Mutating a helical minibinder against an ABM domain

An alanine, with only a methyl group to offer, sat beneath a cluster of binder side chains in the starting model. It belongs to a helix of the target, an ABM domain-containing protein from Alphaproteobacteria. All structures and binding effects described here were computed, and none was measured.

Target sequence: MLDELKVKLKKMEIKMPVLMVRGDVEDFDRWREVFDENAGARTAHGCQRVRRFRSTENPNHLLILFDWDTEENAKAFSASPQLARTQAKAGILPGRETAFFEEF

Starting binder, 76 residues: SPNSPNLTPEDKQLIAEKYAMNMRKLRSLQRQEKNLMGFIAAETDEEIKADMQALLARKRKAMAETIEILKILAAQ

Predicted structure:
């Protein structure tokens, strides 16, 4: 096998980035309905999996982990006008935290 | 060809792993393309539609690149 091919193949590391979103919503049931309606758009943009957690002490405080095919696609979706239209209906309060992680 | 006959077992394993990885990537991109085409067809907001069409073009480029990699790996 060509040395050039081996170098290229070793650079093909699959990293499945995890976007963490933590924040507060005005109304959990309204947020949930809007979030569920948006599942198809997330998948079409490259989201692979979602895990959702609700604070046991504050039921309107949420932690969400999104598995994405690429960080670029996660950022593009986060900035998209489609998501902006969806989020306008969801009642998300200021102070939302986001960060990227990798599973180990 | 003189470049093919001397693959080590490690080389064969690497090629097989990367072939499988790229096949999974291609299948995921195909599902994304199909879903996105449906969203584009249903969308009435022209700015959102144009953004989705640009995304579709980027996905098709990634699909073509993935197919090219698969052809190279299959030729080994």
């Amino acid at each position: 096998m060509l040395d050039e091919l081996k170098v290229k193949l070793k650079k093909m590391e699959i990293k499945m980035p995890v976007l963490m979103v933590r924040g507060d919503v005005e109304d959990f049931d309204r947020w949930r309905e809007v979030f569920d309606e948006n599942a198809g758009a997330r998948t079409a943009h490259g989201c692979q999996r979602v895990r959702r957690f609700r604070s046991t002490e504050n039921p309107n405080h949420l932690l969400i982990l999104f598995d994405w095919d690429t960080e670029e696609n996660a950022k593009a979706f986060s900035a998209s006008p489609q998501l902006a239209r969806t989020q306008a209906k969801a009642g998300i309060l200021p102070g939302r935290e986001t960060a990227f992680f990798e599973e180990f | 060809s003189p470049n093919s006959p001397n693959l080590t077992p490690e080389d064969k394993q690497l090629i097989a792993e990367k072939y499988a990885m790229n096949m999974r990537k291609l299948r995921s991109l195909q599902r994304q393309e199909k879903n996105l085409m449906g969203f584009i067809a249903a969308e009435t907001d022209e700015e959102i539609k144009a953004d989705m069409q640009a995304l579709l073009a980027r996905k098709r480029k990634a699909m073509a690149e993935t197919i090219e990699i698969l052809k190279i790996l299959a030729a080994q």

The binder's first helix ran from the target's Leu9 and Met12 to that alanine, Ala44, and its second returned past the target's Pro81, Gln82 and His45. Each design was made from, and compared with, the best one so far, called the parent.

1. D11T+Q32K+L36Q+R58Q was predicted to destabilize the complex severely. No reliable binding mode emerged. In the parent, Gln32 and Leu36 had covered the target's Ala44, Gln32 had hydrogen-bonded to the target's Asp69, and Asp11 had paired with its Lys6. Putting more polar groups over the alanine while removing a salt bridge may have been too much.

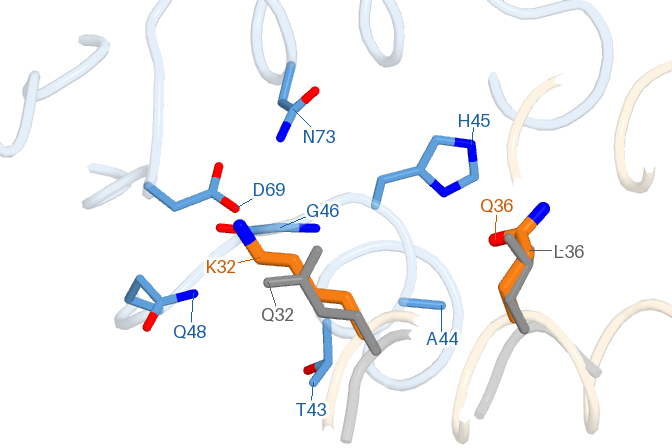
Q32K and L36Q, laid onto the parent's pose near the target's Ala44 and Asp69, with old side chains gray, new ones orange and target residues blue. Here and below, any dashes link polar atoms that lie close in one sampled model; only those that persist from model to model count as bonds in the text.

2. With L7Y+L14Y+N35L, predicted affinity increased sharply. Tyr7 reached the target's Leu2, and Tyr14 added the target's Lys6 to the existing contact with Leu9. Leu35 spanned the target's Thr43 and Ala44, where asparagine had met only the alanine. Extra nonpolar burial plausibly outweighed some lost contact with the target's Met12, though no single mutation can be credited. This design became the parent.

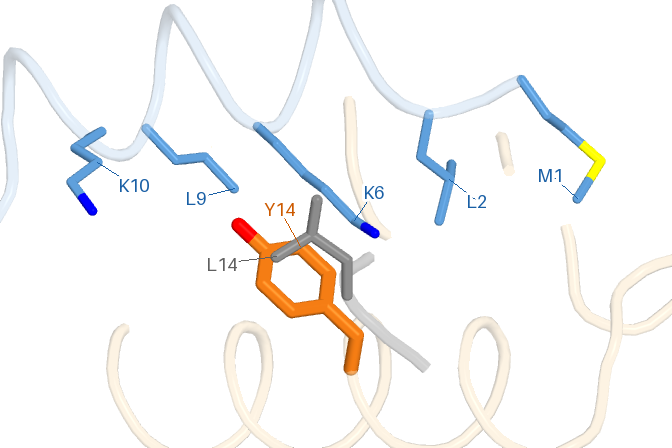
L14Y beside the target's Leu2, Lys6 and Leu9.

3. The predicted effect of Q32H+F39H+E43Q was strongly negative. The model could not place the binder with confidence. The parent's Phe39 had lain across the target's Gly40, Ala41 and Ala44, a patch of small residues likely to suit a phenyl ring better than a polar imidazole. Glutamine at binder position 43 also lacked the charge that had paired with the target's Arg85.

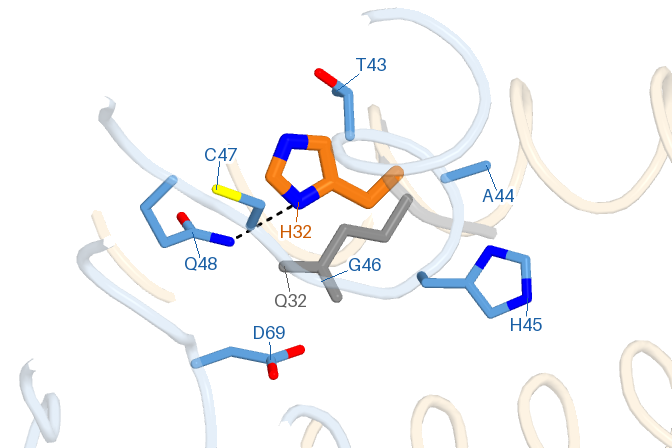
Q32H near the target's Ala44, Gln48 and Asp69.

4. E43W+D51F+I72Y was expected to hurt badly. Its position on the target was uncertain. Large rings replaced the binder's partner for the target's Arg85, an aspartate resting on the target's Pro81, and an isoleucine against its Leu5. Crowding is a possible cause, but the model did not show where.

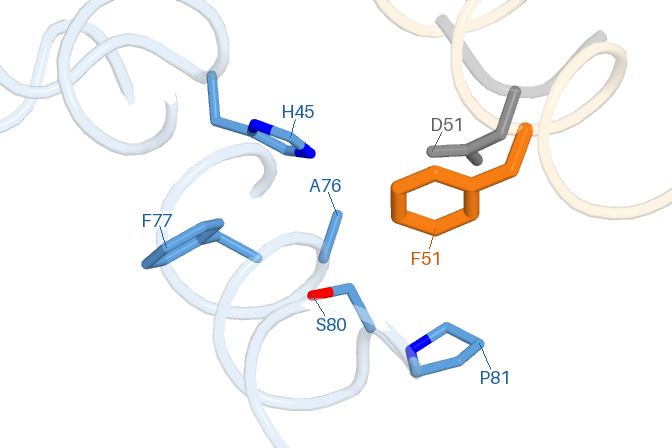
D51F near the target's Ala76, Ser80 and Pro81.

5. I15W+K18I+F39N+E43L was predicted to diminish binding greatly. No dependable complex was obtained. The parent's Ile15 and Lys18 had touched the target's Leu2 and Leu9, respectively. As in design 3, the binder gave up both its Phe39 ring and its Glu43 charge, so those two losses could not be separated.

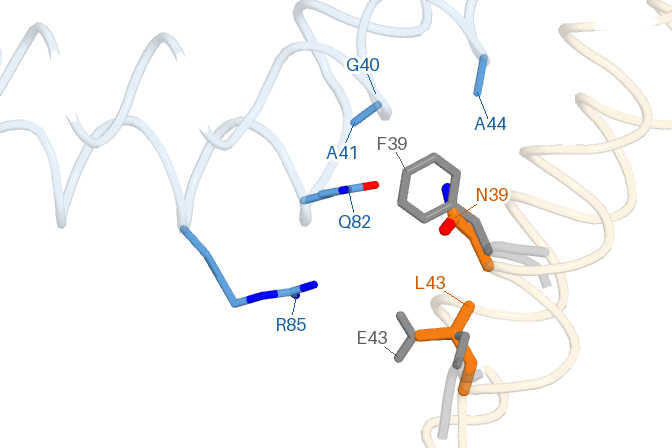
F39N and E43L near the target's Gly40, Ala41, Ala44 and Arg85.

6. Predicted affinity fell steeply with Y7L+K25E+L35M+M52S. Leu7 only grazed the target's Leu2, Glu25 lost lysine's contact with the target's Ile14, and Ser52 fell short of its Gln82. Met35 slid from the target's Ala44 toward Gly40 while keeping Thr43. The binder's Lys59 also left the target's His45, so the loss probably reflected thinner packing in several places.

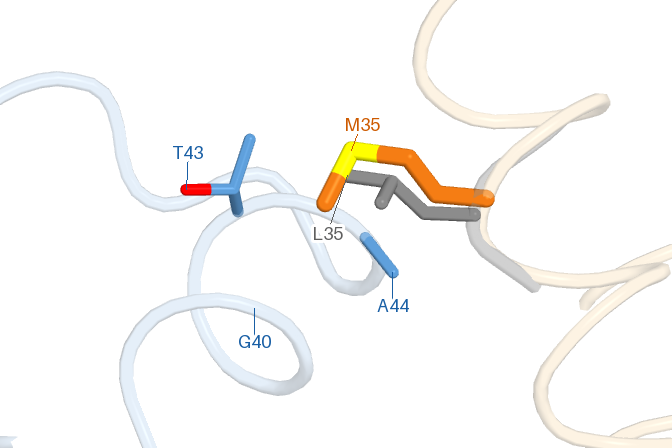
L35M against the target's Gly40, Thr43 and Ala44.

7. Y7Q+K25A+K59R+L73I left predicted binding essentially unchanged. Gln7 and Ala25 kept only faint contact with the target's Leu2 and Ile14. Arg59 retained a hydrogen bond to the backbone of the target's His45 but not of Ala44. Meanwhile Ile73 settled on the target's Leu9 and the binder's Arg31 on its Thr43, perhaps balancing the losses. The parent was retained.

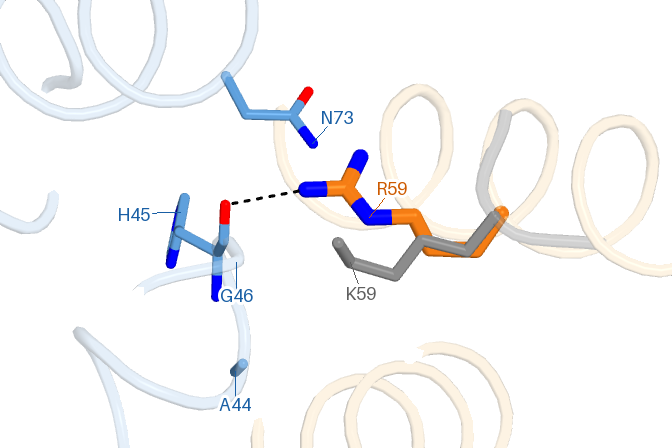
K59R beside the target's Ala44 and His45.

8. For S28D+Q32D+K59L, the predicted effect was heavily negative. The binder had no trustworthy placement. In the parent, Ser28 had hydrogen-bonded to the target's Gln48, Gln32 to its Asp69, and Lys59 to its backbone at Ala44 and His45. Two new carboxylates near the target's Asp69 could have been repelled, and leucine could not replace lysine's hydrogen bonds.

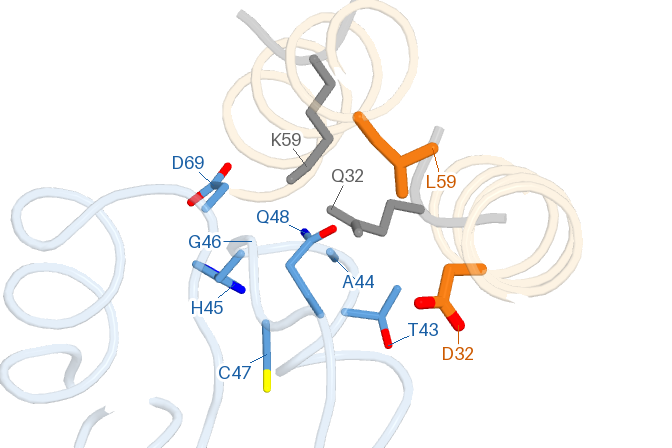
Q32D and K59L near the target's Ala44, His45 and Asp69.

9. S28D+R31K+I48K was predicted to destabilize the complex markedly. The model settled on no convincing arrangement. The parent's Ile48 had nestled among the target's Pro81, Gln82 and Arg85, where lysine would bring a positive charge close to the arginine. The binder's Arg31 had made little contact, leaving Lys48 and the recurring Asp28 as the likelier causes.

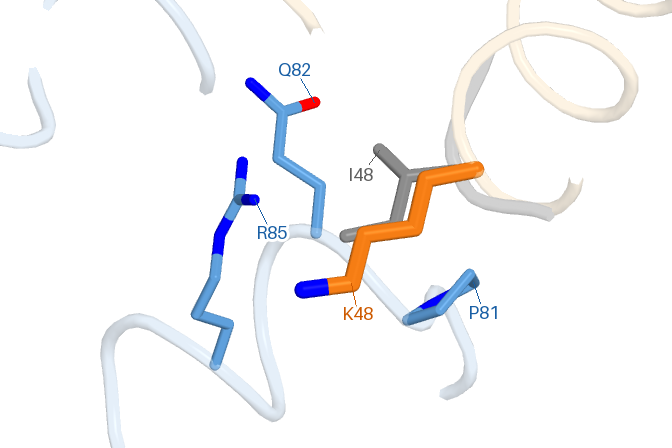
I48K, laid onto the parent's pose, by the target's Pro81, Gln82 and Arg85.

10. A large drop in predicted affinity followed Q32Y+F39R+L55N. How this binder would dock was unresolved. Arg39 put a charge where phenylalanine had covered the target's Gly40, Ala41 and Ala44, and Tyr32 added bulk next to the same Ala44. Asn55 replaced a leucine lying on the target's His45. Any of these could have contributed.

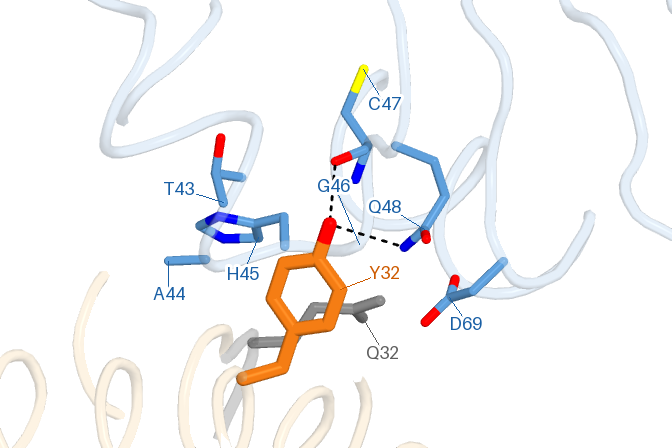
Q32Y near the target's Ala44, Gly46 and Asp69.

11. L36M+I48Q+L55N was predicted to be about neutral. Met36 kept the target's Ala44 and added His45. The binder's Gln48 stayed on the target's Pro81 and hydrogen-bonded to the backbone of its Gln82, while Asn55 bonded to the backbone of its His45. These neutral amides seemingly traded packing for polar contacts. The salt bridge from the binder's Glu43 to the target's Arg85 disappeared without net cost, suggesting it was dispensable here. The parent stayed.

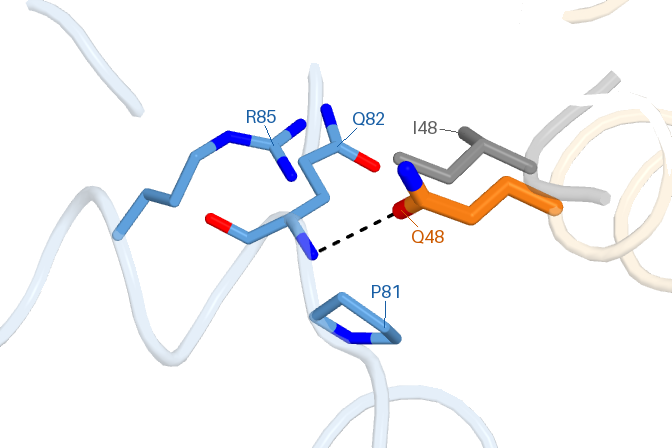
I48Q beside the target's Pro81, Gln82 and Arg85.

12. L35N+I72V+Q76V was expected to hurt considerably. Asn35 hardly reached the target's Thr43 and Ala44, both of which leucine had covered. Val72 still packed against the target's Leu5, whereas Val76 largely lost that contact. Since this reversed one mutation of design 2, the two results together hinted that the binder's Leu35 mattered.

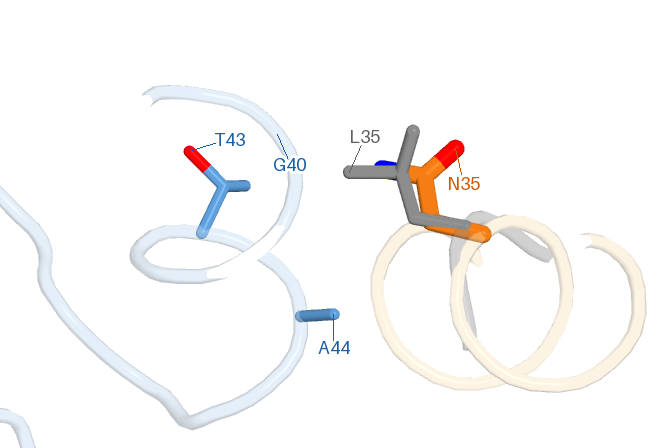
L35N by the target's Gly40, Thr43 and Ala44.

13. S28D+R31K+Q32D+D45S was predicted to diminish binding drastically. No credible pose was found. The binder's Arg31 and Asp45 had only brushed the target's Thr43 and Arg85. Suspicion therefore fell on the aspartate pair shared with design 8, which put negative charge near the target's Gln48 and Asp69.

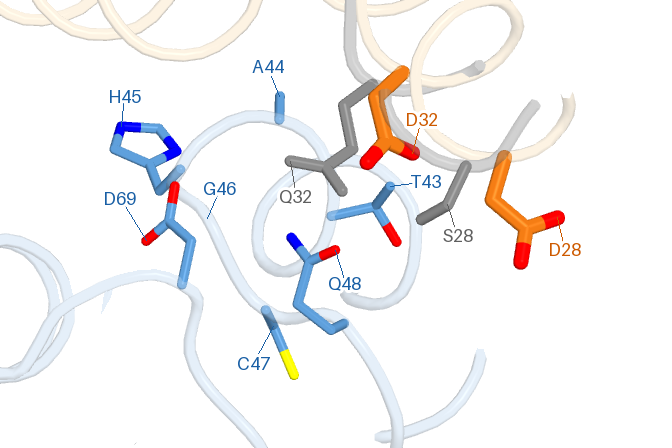
Q32D and S28D near the target's Gly46, Gln48 and Asp69.

14. With Y7A+D11Y+K18R+Q32R, predicted affinity decreased substantially. Arg32 gave up the target's Ala44 and Asp69 for packing on Thr43 and Gln48 and backbone hydrogen bonds to Thr43 and Cys47. Tyr11 lay on the target's Leu2 and Leu5 but could not form aspartate's salt bridge. Ala7 and Arg18 made no lasting contact, and the binder's Lys59 left the target's His45. The new hydrogen bonds apparently did not repay these losses.

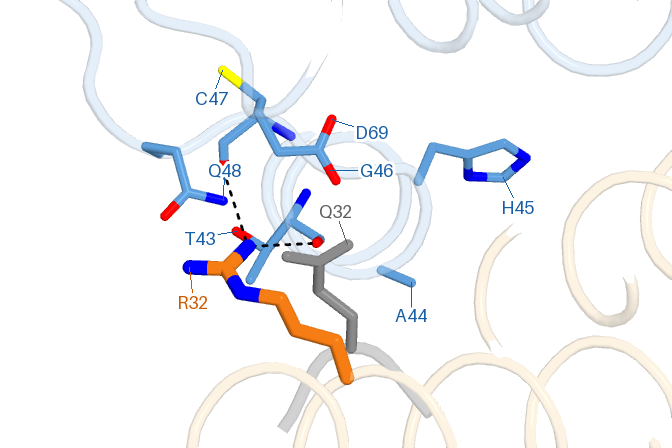
Q32R among the target's Thr43, Cys47 and Gln48.

15. Y7L+K59Y+I69M had a strongly negative predicted effect. Docking was too uncertain to interpret. The parent's Lys59 had reached the target's backbone at Ala44 and His45, where a rigid tyrosine might not fit. Leu7 and Met69 also altered the binder side chains that had met the target's Leu2 and Met12, so the cause remained open.

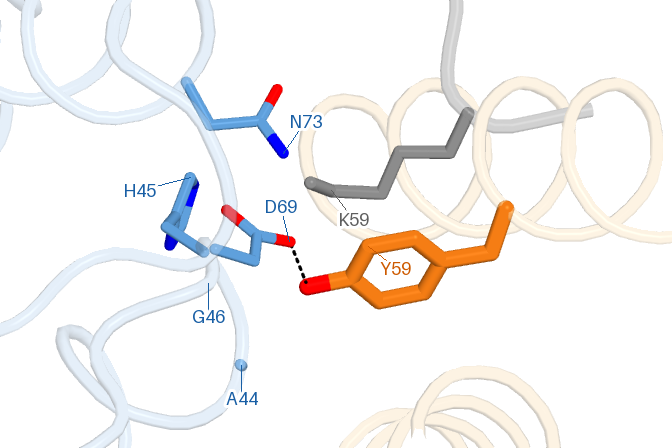
K59Y near the target's Ala44, His45 and Asn73.

16. D11F+K18G+F39S was expected to hurt, though less severely than the earlier setbacks. Ser39 left the target's Gly40, Ala41 and Ala44 without the ring that had covered them, and Gly18 scarcely met its Leu9. Phe11 kept contact with the target's Leu2 but lost the salt bridge to Lys6. Scattered gains, including the binder's Leu73 on the target's Leu5, seemed insufficient to replace the missing side chains.

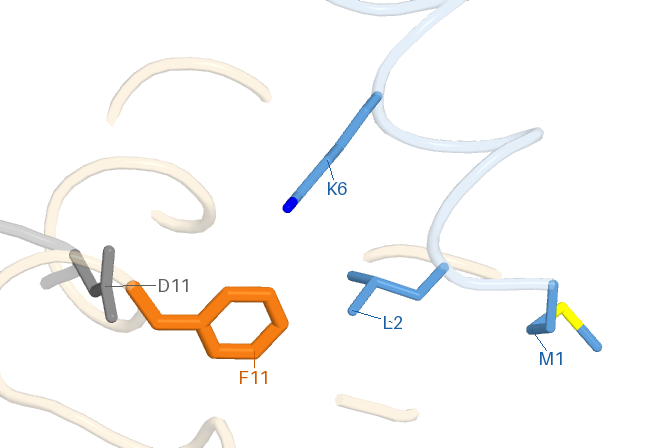
D11F beside the target's Met1, Leu2 and Lys6.

17. K18L+D51S+I69A was predicted to boost binding. Leu18 packed on the target's Glu13 as well as Leu9, while the smaller Ser51 and Ala69 kept their contacts with its Pro81 and Met12. The binder's Tyr14 gained a hydrogen bond to the target's Glu13, and its Asn22 gained one to the backbone of the target's Met12. Compact side chains may have let this stretch settle better, even though the binder's Asp11 lost its salt bridge. All three mutations passed into the new parent.

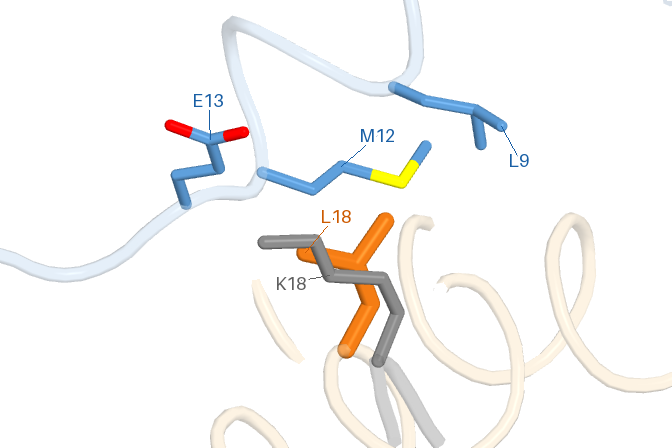
K18L against the target's Leu9, Met12 and Glu13.

18. K25Y+R31F+L55A+K59V was predicted to stabilize the complex further. Tyr25 kept the target's Ile14 and both packed on and hydrogen-bonded to its Asp69, which the binder's Gln32 released. Phe31 covered the target's Thr43, where arginine had made only glancing contact. Ala55 and Val59 largely withdrew from the target's His45, sacrificing a backbone hydrogen bond. The rings offered the most obvious explanation, although the smaller side chains might also have relieved crowding. This design became the parent.

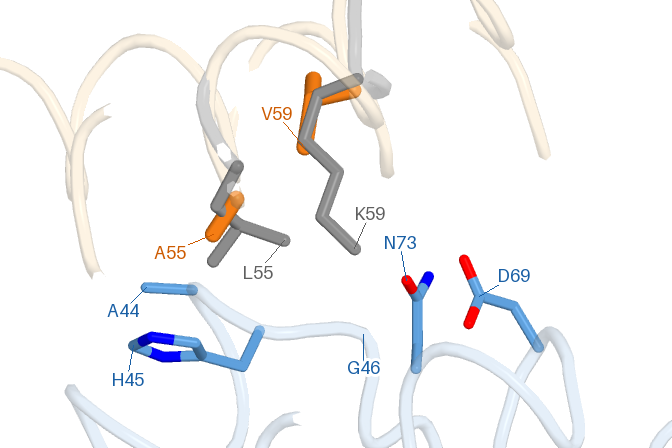
K59V and L55A near the target's Ala44 and His45.

19. S28P+F31L+L35T+M52A was predicted to diminish binding sharply. Pro28 lost serine's hydrogen bond to the target's Gln48 and may have distorted the binder's first helix. Leu31 and Thr35 no longer held the target's Thr43, Thr35 also lost Ala44, and Ala52 did not reach the target's Gln82. The hydrogen bond from the binder's Tyr25 to the target's Asp69 went too, consistent with a general loosening.

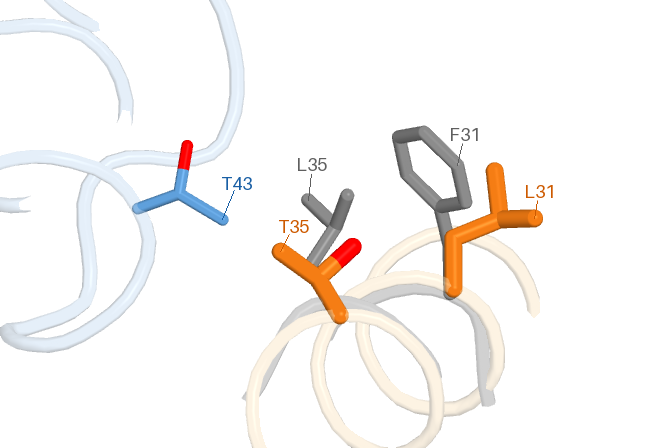
L35T and F31L by the target's Thr43, with the old binder laid onto the new pose.

Design 18 was the best overall, with a confidently modelled interface and predicted binding far better than at the start. It carried L7Y+L14Y+K18L+K25Y+R31F+N35L+D51S+L55A+K59V+I69A.

Final binder: SPNSPNYTPEDKQYIAELYAMNMRYLRSLQFQEKLLMGFIAAETDEEIKASMQAALARVRKAMAETIEALKILAAQ

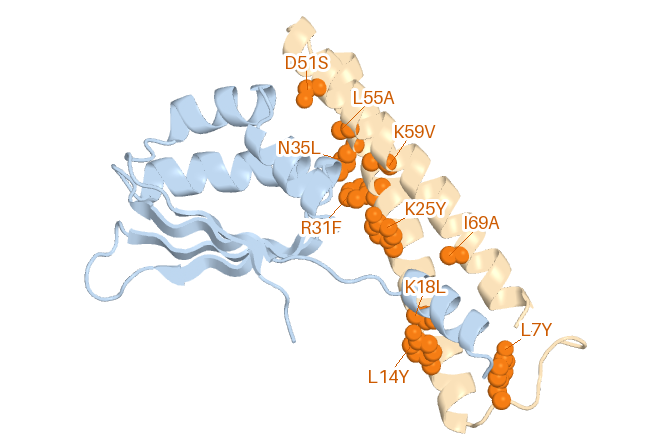
The whole final complex, with the target pale blue, the binder pale orange and side chains that differ from the start as orange spheres.

Mutations always came in groups, so the preference at any one position is an inference. The predictions favored, above all, nonpolar cover for the target helix from Gly40 to Ala44, supplied by the binder's Phe31, Leu35, Leu36 and Phe39. Beside these they favored the binder's Gln32 on the target's Ala44, Ser28 bonded to its Gln48, and Tyr25 bridging its Ile14 and Asp69.

Toward the target's N-terminus, they favored the binder's Tyr7 on Met1 and Leu5, and its Tyr14 and Leu18 on Leu9 and Glu13. Along the binder's second helix, Ile48 and Met52 covered the target's Pro81 and Gln82, with glutamine tolerated at position 48. Small side chains sufficed at binder positions 51, 55, 59 and 69, and the starting salt bridges appeared negotiable.

The predictions disfavored designs with polar replacements for the binder's Phe39, any tested substitute for its Gln32 or Leu35, or a shortened Met52. The same held for aspartate or proline at binder position 28, lysine at 48 and rings at 51 or 59.